# Designing a nanobody against a Tardiphaga DUF1488 protein

The target was a DUF1488 domain-containing protein from unclassified Tardiphaga, possibly a single domain of it: MWKWTIKFDKAFEIPTYRVKANGLIVGTIRKLGTEWSWEVAFPGQTMPDECRGTRPTRDECQEAIRETVQALTKGMSRDEAIGMIVSGIYLT

Starting nanobody (VHH), numbered sequentially along the chain: EVQLVESGGGLVQAGGSLRLSCAASGSIFSIYAMGWYRQAPGKQRVVVASISDDGEIYYSNSVKGRFTISRDNAKNTVYLQMNSLKPEDTAVYYCWLIGLGNILYWGQGTQVTVSS

Co-folded model of the target and the binder:
Amino acid sequence: MWKWTIKFDKAFEIPTYRVKANGLIVGTIRKLGTEWSWEVAFPGQTMPDECRGTRPTRDECQEAIRETVQALTKGMSRDEAIGMIVSGIYLT
Amino acid sequence: EVQLVESGGGLVQAGGSLRLSCAASGSIFSIYAMGWYRQAPGKQRVVVASISDDGEIYYSNSVKGRFTISRDNAKNTVYLQMNSLKPEDTAVYYCWLIGLGNILYWGQGTQVTVSS
Repeated sequence: MWKWTIKFDKAFEIPTYRVKANGLIVGTIRKLGTEWSWEVAFPGQTMPDECRGTRPTRDECQEAIRETVQALTKGMSRDEAIGMIVSGIYLT
Repeated sequence: EVQLVESGGGLVQAGGSLRLSCAASGSIFSIYAMGWYRQAPGKQRVVVASISDDGEIYYSNSVKGRFTISRDNAKNTVYLQMNSLKPEDTAVYYCWLIGLGNILYWGQGTQVTVSS
């Protein structure tokens, strides 16, 4: 299935984490005071509002990102899903 | 702003080899991933290979075992070594880069033509 990893992104002042699926960045988690924001963001693509939100913990944000990516890739082969994730390449 | 320049394309006989290069320049702060896609006339674009900042590599099934992606982080350059080339590999090859903020950049492309 997907290999999920999370990596701290030291390029930002606020605590920011990149969520990766098979090495490709598919989402971002940021600390907003006492809550955490999450966002699924495929490279070069505008994502709908249901691809972002907030949760009380970082772990809950990770789960929201995983669930969202799995829903967006439902029924696809690995090659099809990777192609869609980087599909901004196809649209330009 | 980031610019990508591909080189190394050309005409080669089936069974031959080519090495593509793609150099990134400009305001590069962080490179999350680099890779290649190709597009043959009348076909959809296909991701050929990618390499992430932590070294994870992807190849499409059509090129596994024949193509090798690598990168030189000091030069912000990605390479595609293409061996055992087939006529169906004929396409324009574009490099792409995902940078800080998950921003996608791409190059102008380089033609690869494999004669039978």

All structures and binding effects here were computed with a model, not measured.

## The acidic residues of CDR2

The first candidate was D54E, at a binder aspartate that formed a salt bridge with target Lys20. With this swap, the binder likely ranked alongside the starting design, which was kept. Glu54 reached both Lys7 and Lys20 on the target, while binder Glu56 gained a bridge to Lys20 but lost its bridge to Lys3 and its hydrogen bond to the Gly23 backbone. The gains and losses may simply have canceled.

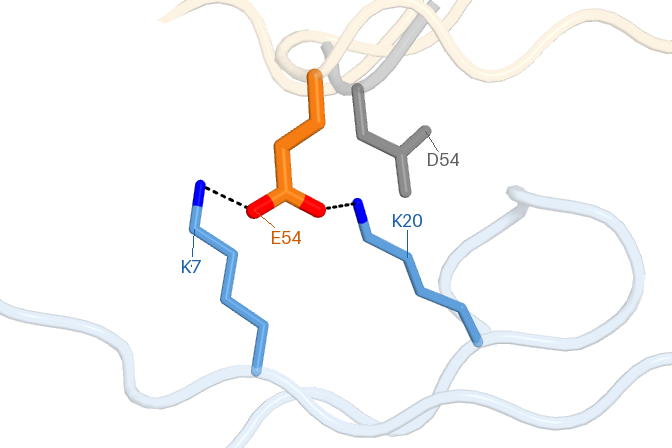
D54E near target Lys7 and Lys20, with the old side chain in gray, the new one in orange and target residues in blue. Dashes in these pictures mark polar contacts in a single prediction; the text goes by what most predictions agree on, which may be fewer bonds.

Next door, D53L replaced an aspartate that bridged to Lys7, Arg18 and Lys20 on the target's strands. It made predicted binding much weaker, and the model could not place the binder reliably. Leucine is similar in size but uncharged, so it probably left that basic cluster without a key partner.

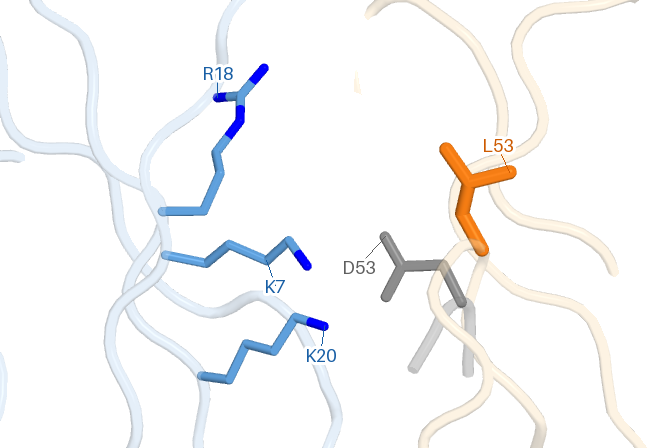
D53L beside target Lys7, Arg18 and Lys20.

D54S/Y58W changed the acid paired with target Lys20 and a CDR2 tyrosine that hydrogen-bonded to Asp79 and leaned on Ile82 in a target helix. The computed effect was strongly detrimental, leaving no trustworthy complex. Either the lost charge or the bulkier ring could have been responsible.

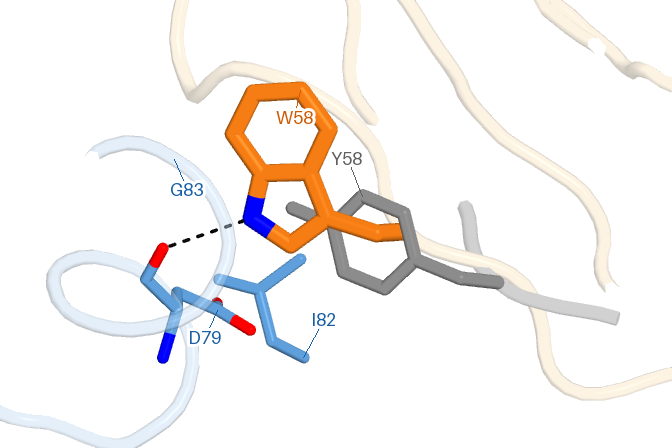
Y58W with target Asp79, Ile82 and Gly83.

## Contacts across the three loops

Y32F/D53E/Y58F/I98V made conservative changes in all three CDRs. Besides Asp53 and Tyr58, it altered Tyr32, which hydrogen-bonded to target Asp9 and lay against Arg18 and Ile25, and Ile98, which touched target Pro43. This candidate likely ranked below the starting design, and its binding mode was uncertain. Removing hydroxyls, lengthening an acid and trimming a hydrophobic group may each have cost something.

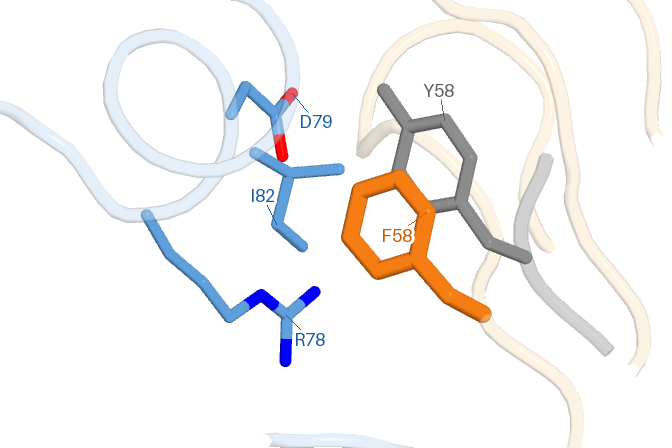
Y58F with target Arg78, Asp79 and Ile82.

In CDR3, N102A removed an amide that hydrogen-bonded to the backbone of target Ala41 and rested against Pro43. Predicted binding became weaker, with no dependable placement. Alanine has no side-chain hydrogen bond to offer and was probably too short to compensate through packing.

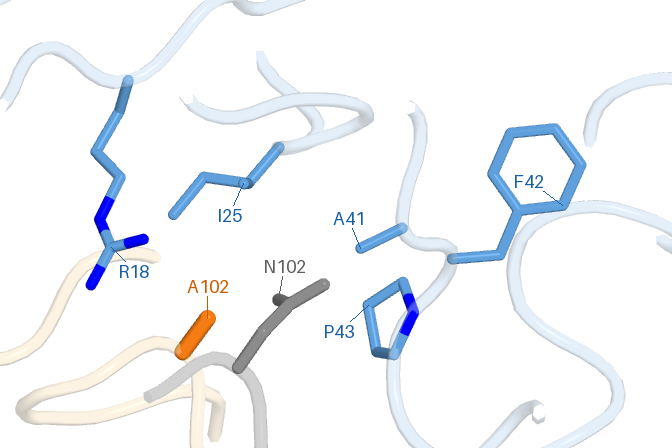
N102A among target Arg18, Ile25, Ala41, Phe42 and Pro43.

Y32G/S50G/D53L/L100F combined changes at Tyr32 and Asp53, both facing target Arg18, with swaps at Ser50, which grazed target Leu24, and Leu100, which contacted target Phe12. The modelled effect was severely detrimental, and no clear complex emerged. D53L had done comparable damage alone, so this said little about the other swaps.

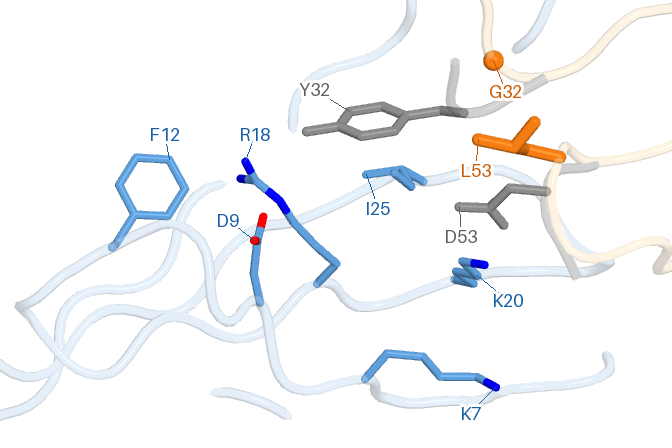
Y32G and D53L with target Lys7, Asp9, Phe12, Arg18, Lys20 and Ile25.

Y32K changed only the CDR1 tyrosine that met target Asp9, Arg18 and Ile25. With it, the binder likely ranked far below the starting design, and the model did not settle on an arrangement. Lysine might have paired with Asp9, but it plausibly suffered from losing the ring's packing and bringing positive charge near Arg18.

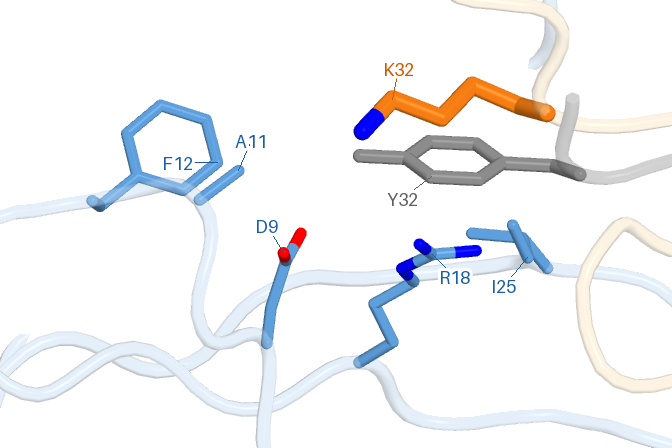
Y32K with target Asp9, Ala11, Phe12, Arg18 and Ile25.

## The target's Asn22 loop and Ala41 edge

E56D/Y58N shortened two CDR2 residues. Glu56 had bridged to target Lys3 and hydrogen-bonded to the Gly23 backbone, while Tyr58 had engaged target Asp79 and Ile82. The pair made predicted binding stronger and became the best design so far. Asp56 kept the Lys3 bridge and sat against Asn22 and Gly23. Asn58 gave up Asp79 but hydrogen-bonded to both the side chain and backbone of Asn22, still touching Ile82. Elsewhere, binder Leu104 lost contact with target Pro43. Shorter polar groups seemed to fit the Asn22 loop better, though neither swap was tested alone.

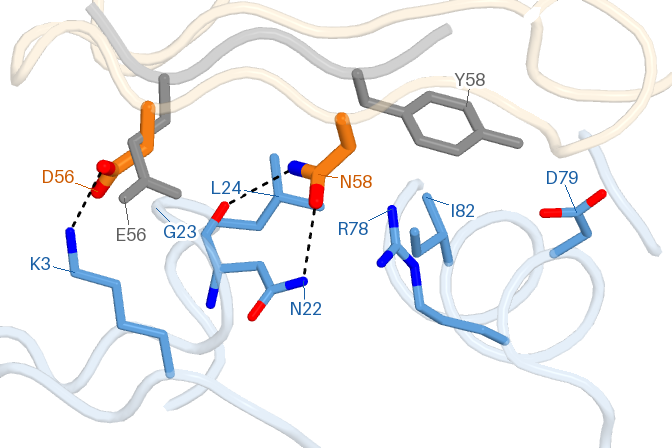
E56D and Y58N with target Lys3, Asn22, Gly23, Asp79 and Ile82.

On that background, N102E put an acid in place of the amide bonded to target Ala41. Its predicted effect was favorable, and it was carried forward. Glu102 traded the backbone hydrogen bond for a salt bridge with target Arg18 and stayed against Pro43. Its length and charge probably let it exploit the basic patch from the CDR3 side.

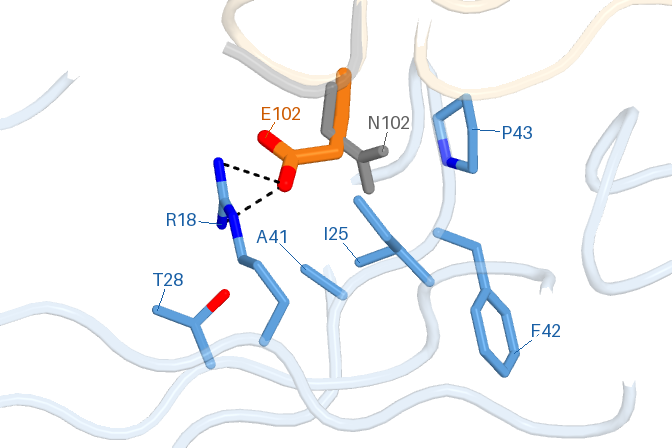
N102E with target Arg18, Ile25, Ala41, Phe42 and Pro43.

## Around the target's Lys7, Lys20 and Leu24

S52T/D53E added a carbon to each of two CDR2 residues: Ser52, which lay against target Gly23, and Asp53, now bridging target Lys7 and Lys20. This candidate likely ranked far below the best design so far and could not be positioned with confidence. The charge was preserved, which suggested a problem of fit, from either threonine's branch or glutamate's extra reach.

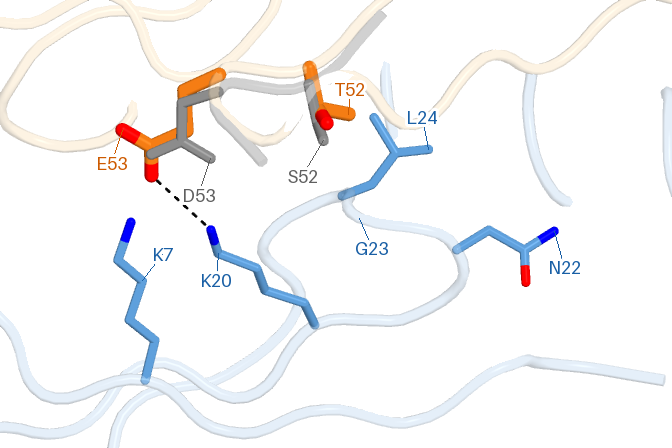
S52T and D53E with target Lys7, Lys20, Asn22, Gly23 and Leu24.

S50E/E102H placed an acid where serine had brushed target Leu24 and removed the one paired with target Arg18. Together they made computed binding much weaker, without a credible complex. Charge beside a hydrophobic leucine and loss of the Arg18 bridge were both plausible causes.

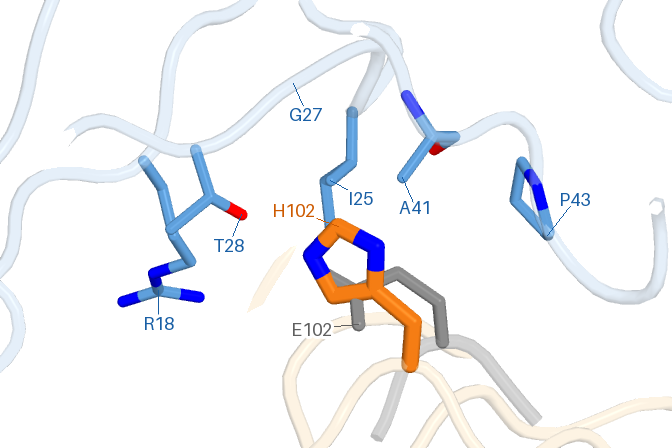
E102H with target Arg18, Ile25, Ala41 and Pro43.

D54S/L100I replaced Asp54, by now bridging both target Lys7 and Lys20, and Leu100, which touched target Phe12. The predicted effect was strongly detrimental. Ser54 only skimmed target Gly23, and Ile100 made just a faint contact with target Ala11. Both candidates containing D54S had fared badly while glutamate was tolerated, pointing to a need for negative charge, although D54S was never isolated.

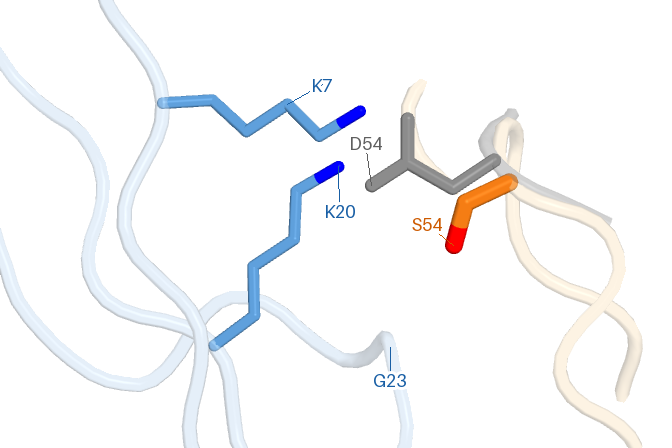
D54S with target Lys7, Lys20 and Gly23.

Y32W/S50M/W96F/L104Y came next. Tyr32 had hydrogen-bonded to target Asp9 and Arg18, Ser50 had grazed Leu24, and in CDR3, Trp96 and Leu104 had met target Val86 and Ser87, respectively. With these swaps, the binder likely ranked below the best design so far. It shifted on the target: Met50 pressed against Leu24, Phe96 kept Val86 and Tyr104 reached Pro43, but Trp32 only brushed Gly23. Binder Ile31 gained contacts with target Lys7, Asp9 and Lys20, while Glu102 lost its Arg18 bridge and Asp56 left Asn22. The new packing apparently did not repay the lost polar interactions.

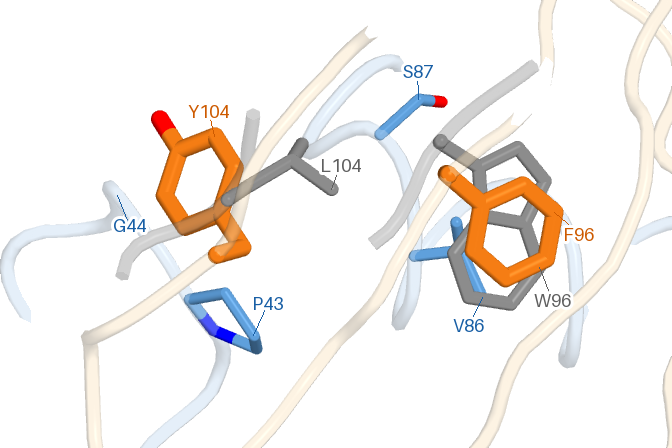
L104Y and W96F with target Pro43, Gly44, Val86 and Ser87.

A33V enlarged a CDR1 alanine that only just reached target Leu24. It made predicted binding weaker. Val33 made fuller contact with Leu24, so the contacts did not explain the loss.

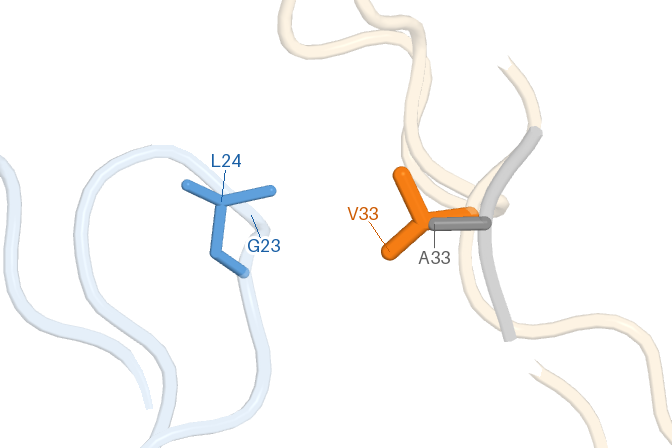
A33V beside target Gly23 and Leu24.

D53W put a large aromatic in place of the aspartate between target Lys7 and Lys20. The modelled effect was severely detrimental, with no reliable binding mode. As with leucine, the missing charge was the likely problem, perhaps compounded by bulk.

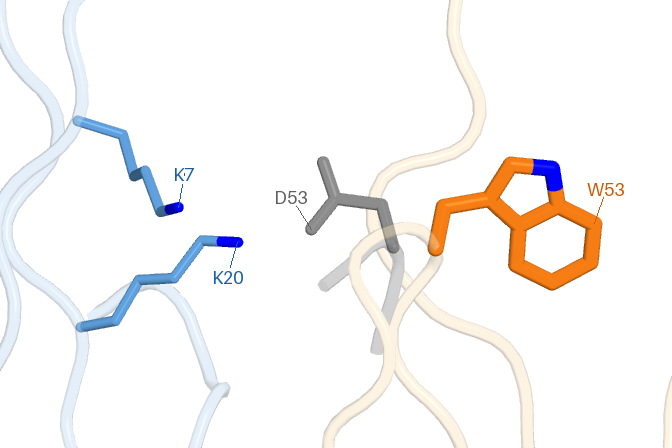
D53W beside target Lys7 and Lys20.

## CDR1 and the tip of CDR3

F29S/A33V/G99A/E102I changed Phe29 and Gly99, neither of which had a lasting target contact, along with Ala33 near target Leu24 and Glu102, the partner of target Arg18. This candidate likely ranked above the best design so far and replaced it. Ser29 and Ala99 still made no consistent contact, Val33 met both Leu24 and Ile25, and Ile102 lay against Ala41 without a salt bridge. Binder Tyr32 lost its contacts with target Asp9, Arg18 and Ile25, while Ile31 settled against Lys7, Asp9 and Arg18. Since A33V alone had been unfavorable, the gain presumably needed its companions, perhaps through a rearrangement of CDR1.

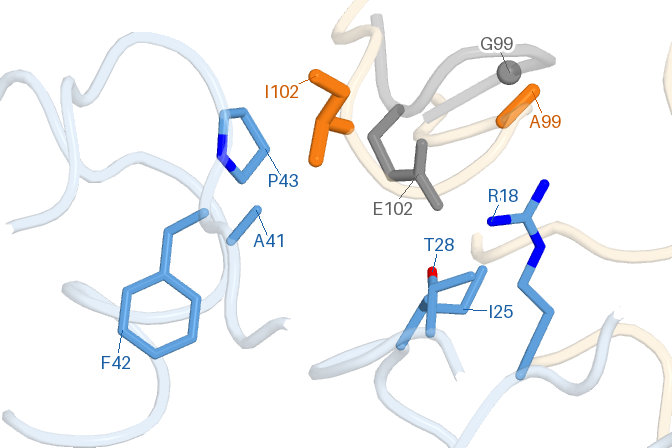
E102I and G99A with target Arg18, Ile25, Ala41, Phe42 and Pro43.

L100F replaced a CDR3 leucine that by then only grazed target Arg18. It made predicted binding stronger and was kept. Phe100 had no persistent target contact, but binder Ile102 gained one with target Phe42, while framework Arg45 lost its packing against target Tyr90. The benefit may have come indirectly, through the shape of CDR3.

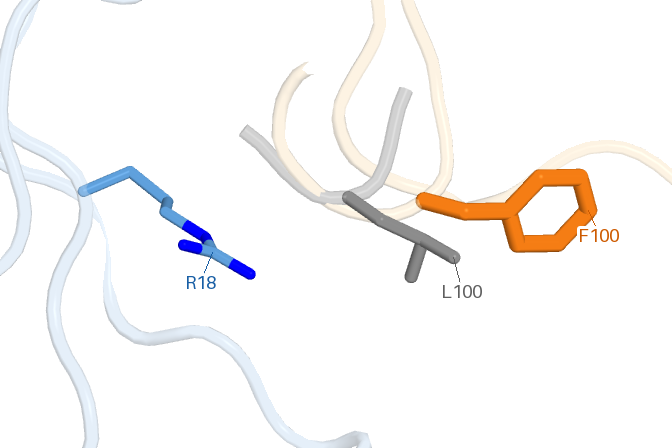
L100F near target Arg18.

## What the predictions favor for this target

That candidate was the best overall, predicted to bind far better than the start and with a confidently modelled interface. It carried F29S/A33V/E56D/Y58N/G99A/L100F/N102I.

Final sequence: EVQLVESGGGLVQAGGSLRLSCAASGSISSIYVMGWYRQAPGKQRVVVASISDDGDINYSNSVKGRFTISRDNAKNTVYLQMNSLKPEDTAVYYCWLIAFGIILYWGQGTQVTVSS

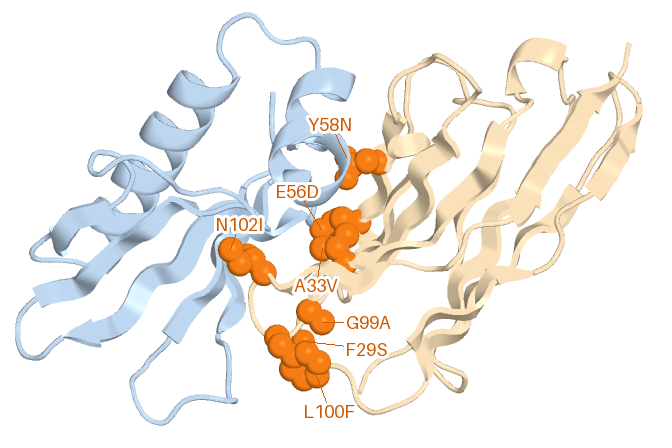
The final complex, with the target in pale blue, the binder in pale orange and side chains that differ from the start as orange spheres.

Above all, the predictions favored acids in CDR2 facing target Lys7 and Lys20: aspartate at binder position 53, and aspartate or glutamate at 54. Nearby, they favored short polar residues, with Ser52 against target Gly23, Asp56 paired with Lys3 and Asn58 hydrogen-bonded to Asn22.

The rest of the modelled interface was largely nonpolar. Binder Ile31 and Val33 covered the strands around target Ile25, and Ile98, Ile102 and Leu104 gathered around target Pro43. Position 102 seemed to need enough reach to engage the target, whether as glutamate meeting Arg18 or, in the final combination, as isoleucine. Binder Tyr37, Arg45, Val47 and Trp96 lined the helical surface bearing target Ile82, Val86 and Ile89, though these positions were scarcely explored.

The predictions argued against hydrophobic residues at 53, lysine at 32 and alanine at 102, and, less directly, against neutralizing 54 or enlarging 52 and 53 together. They also cautioned against treating added contact as added affinity, since Val33 appeared in a gain only alongside other swaps and Phe100 helped without a steady contact of its own.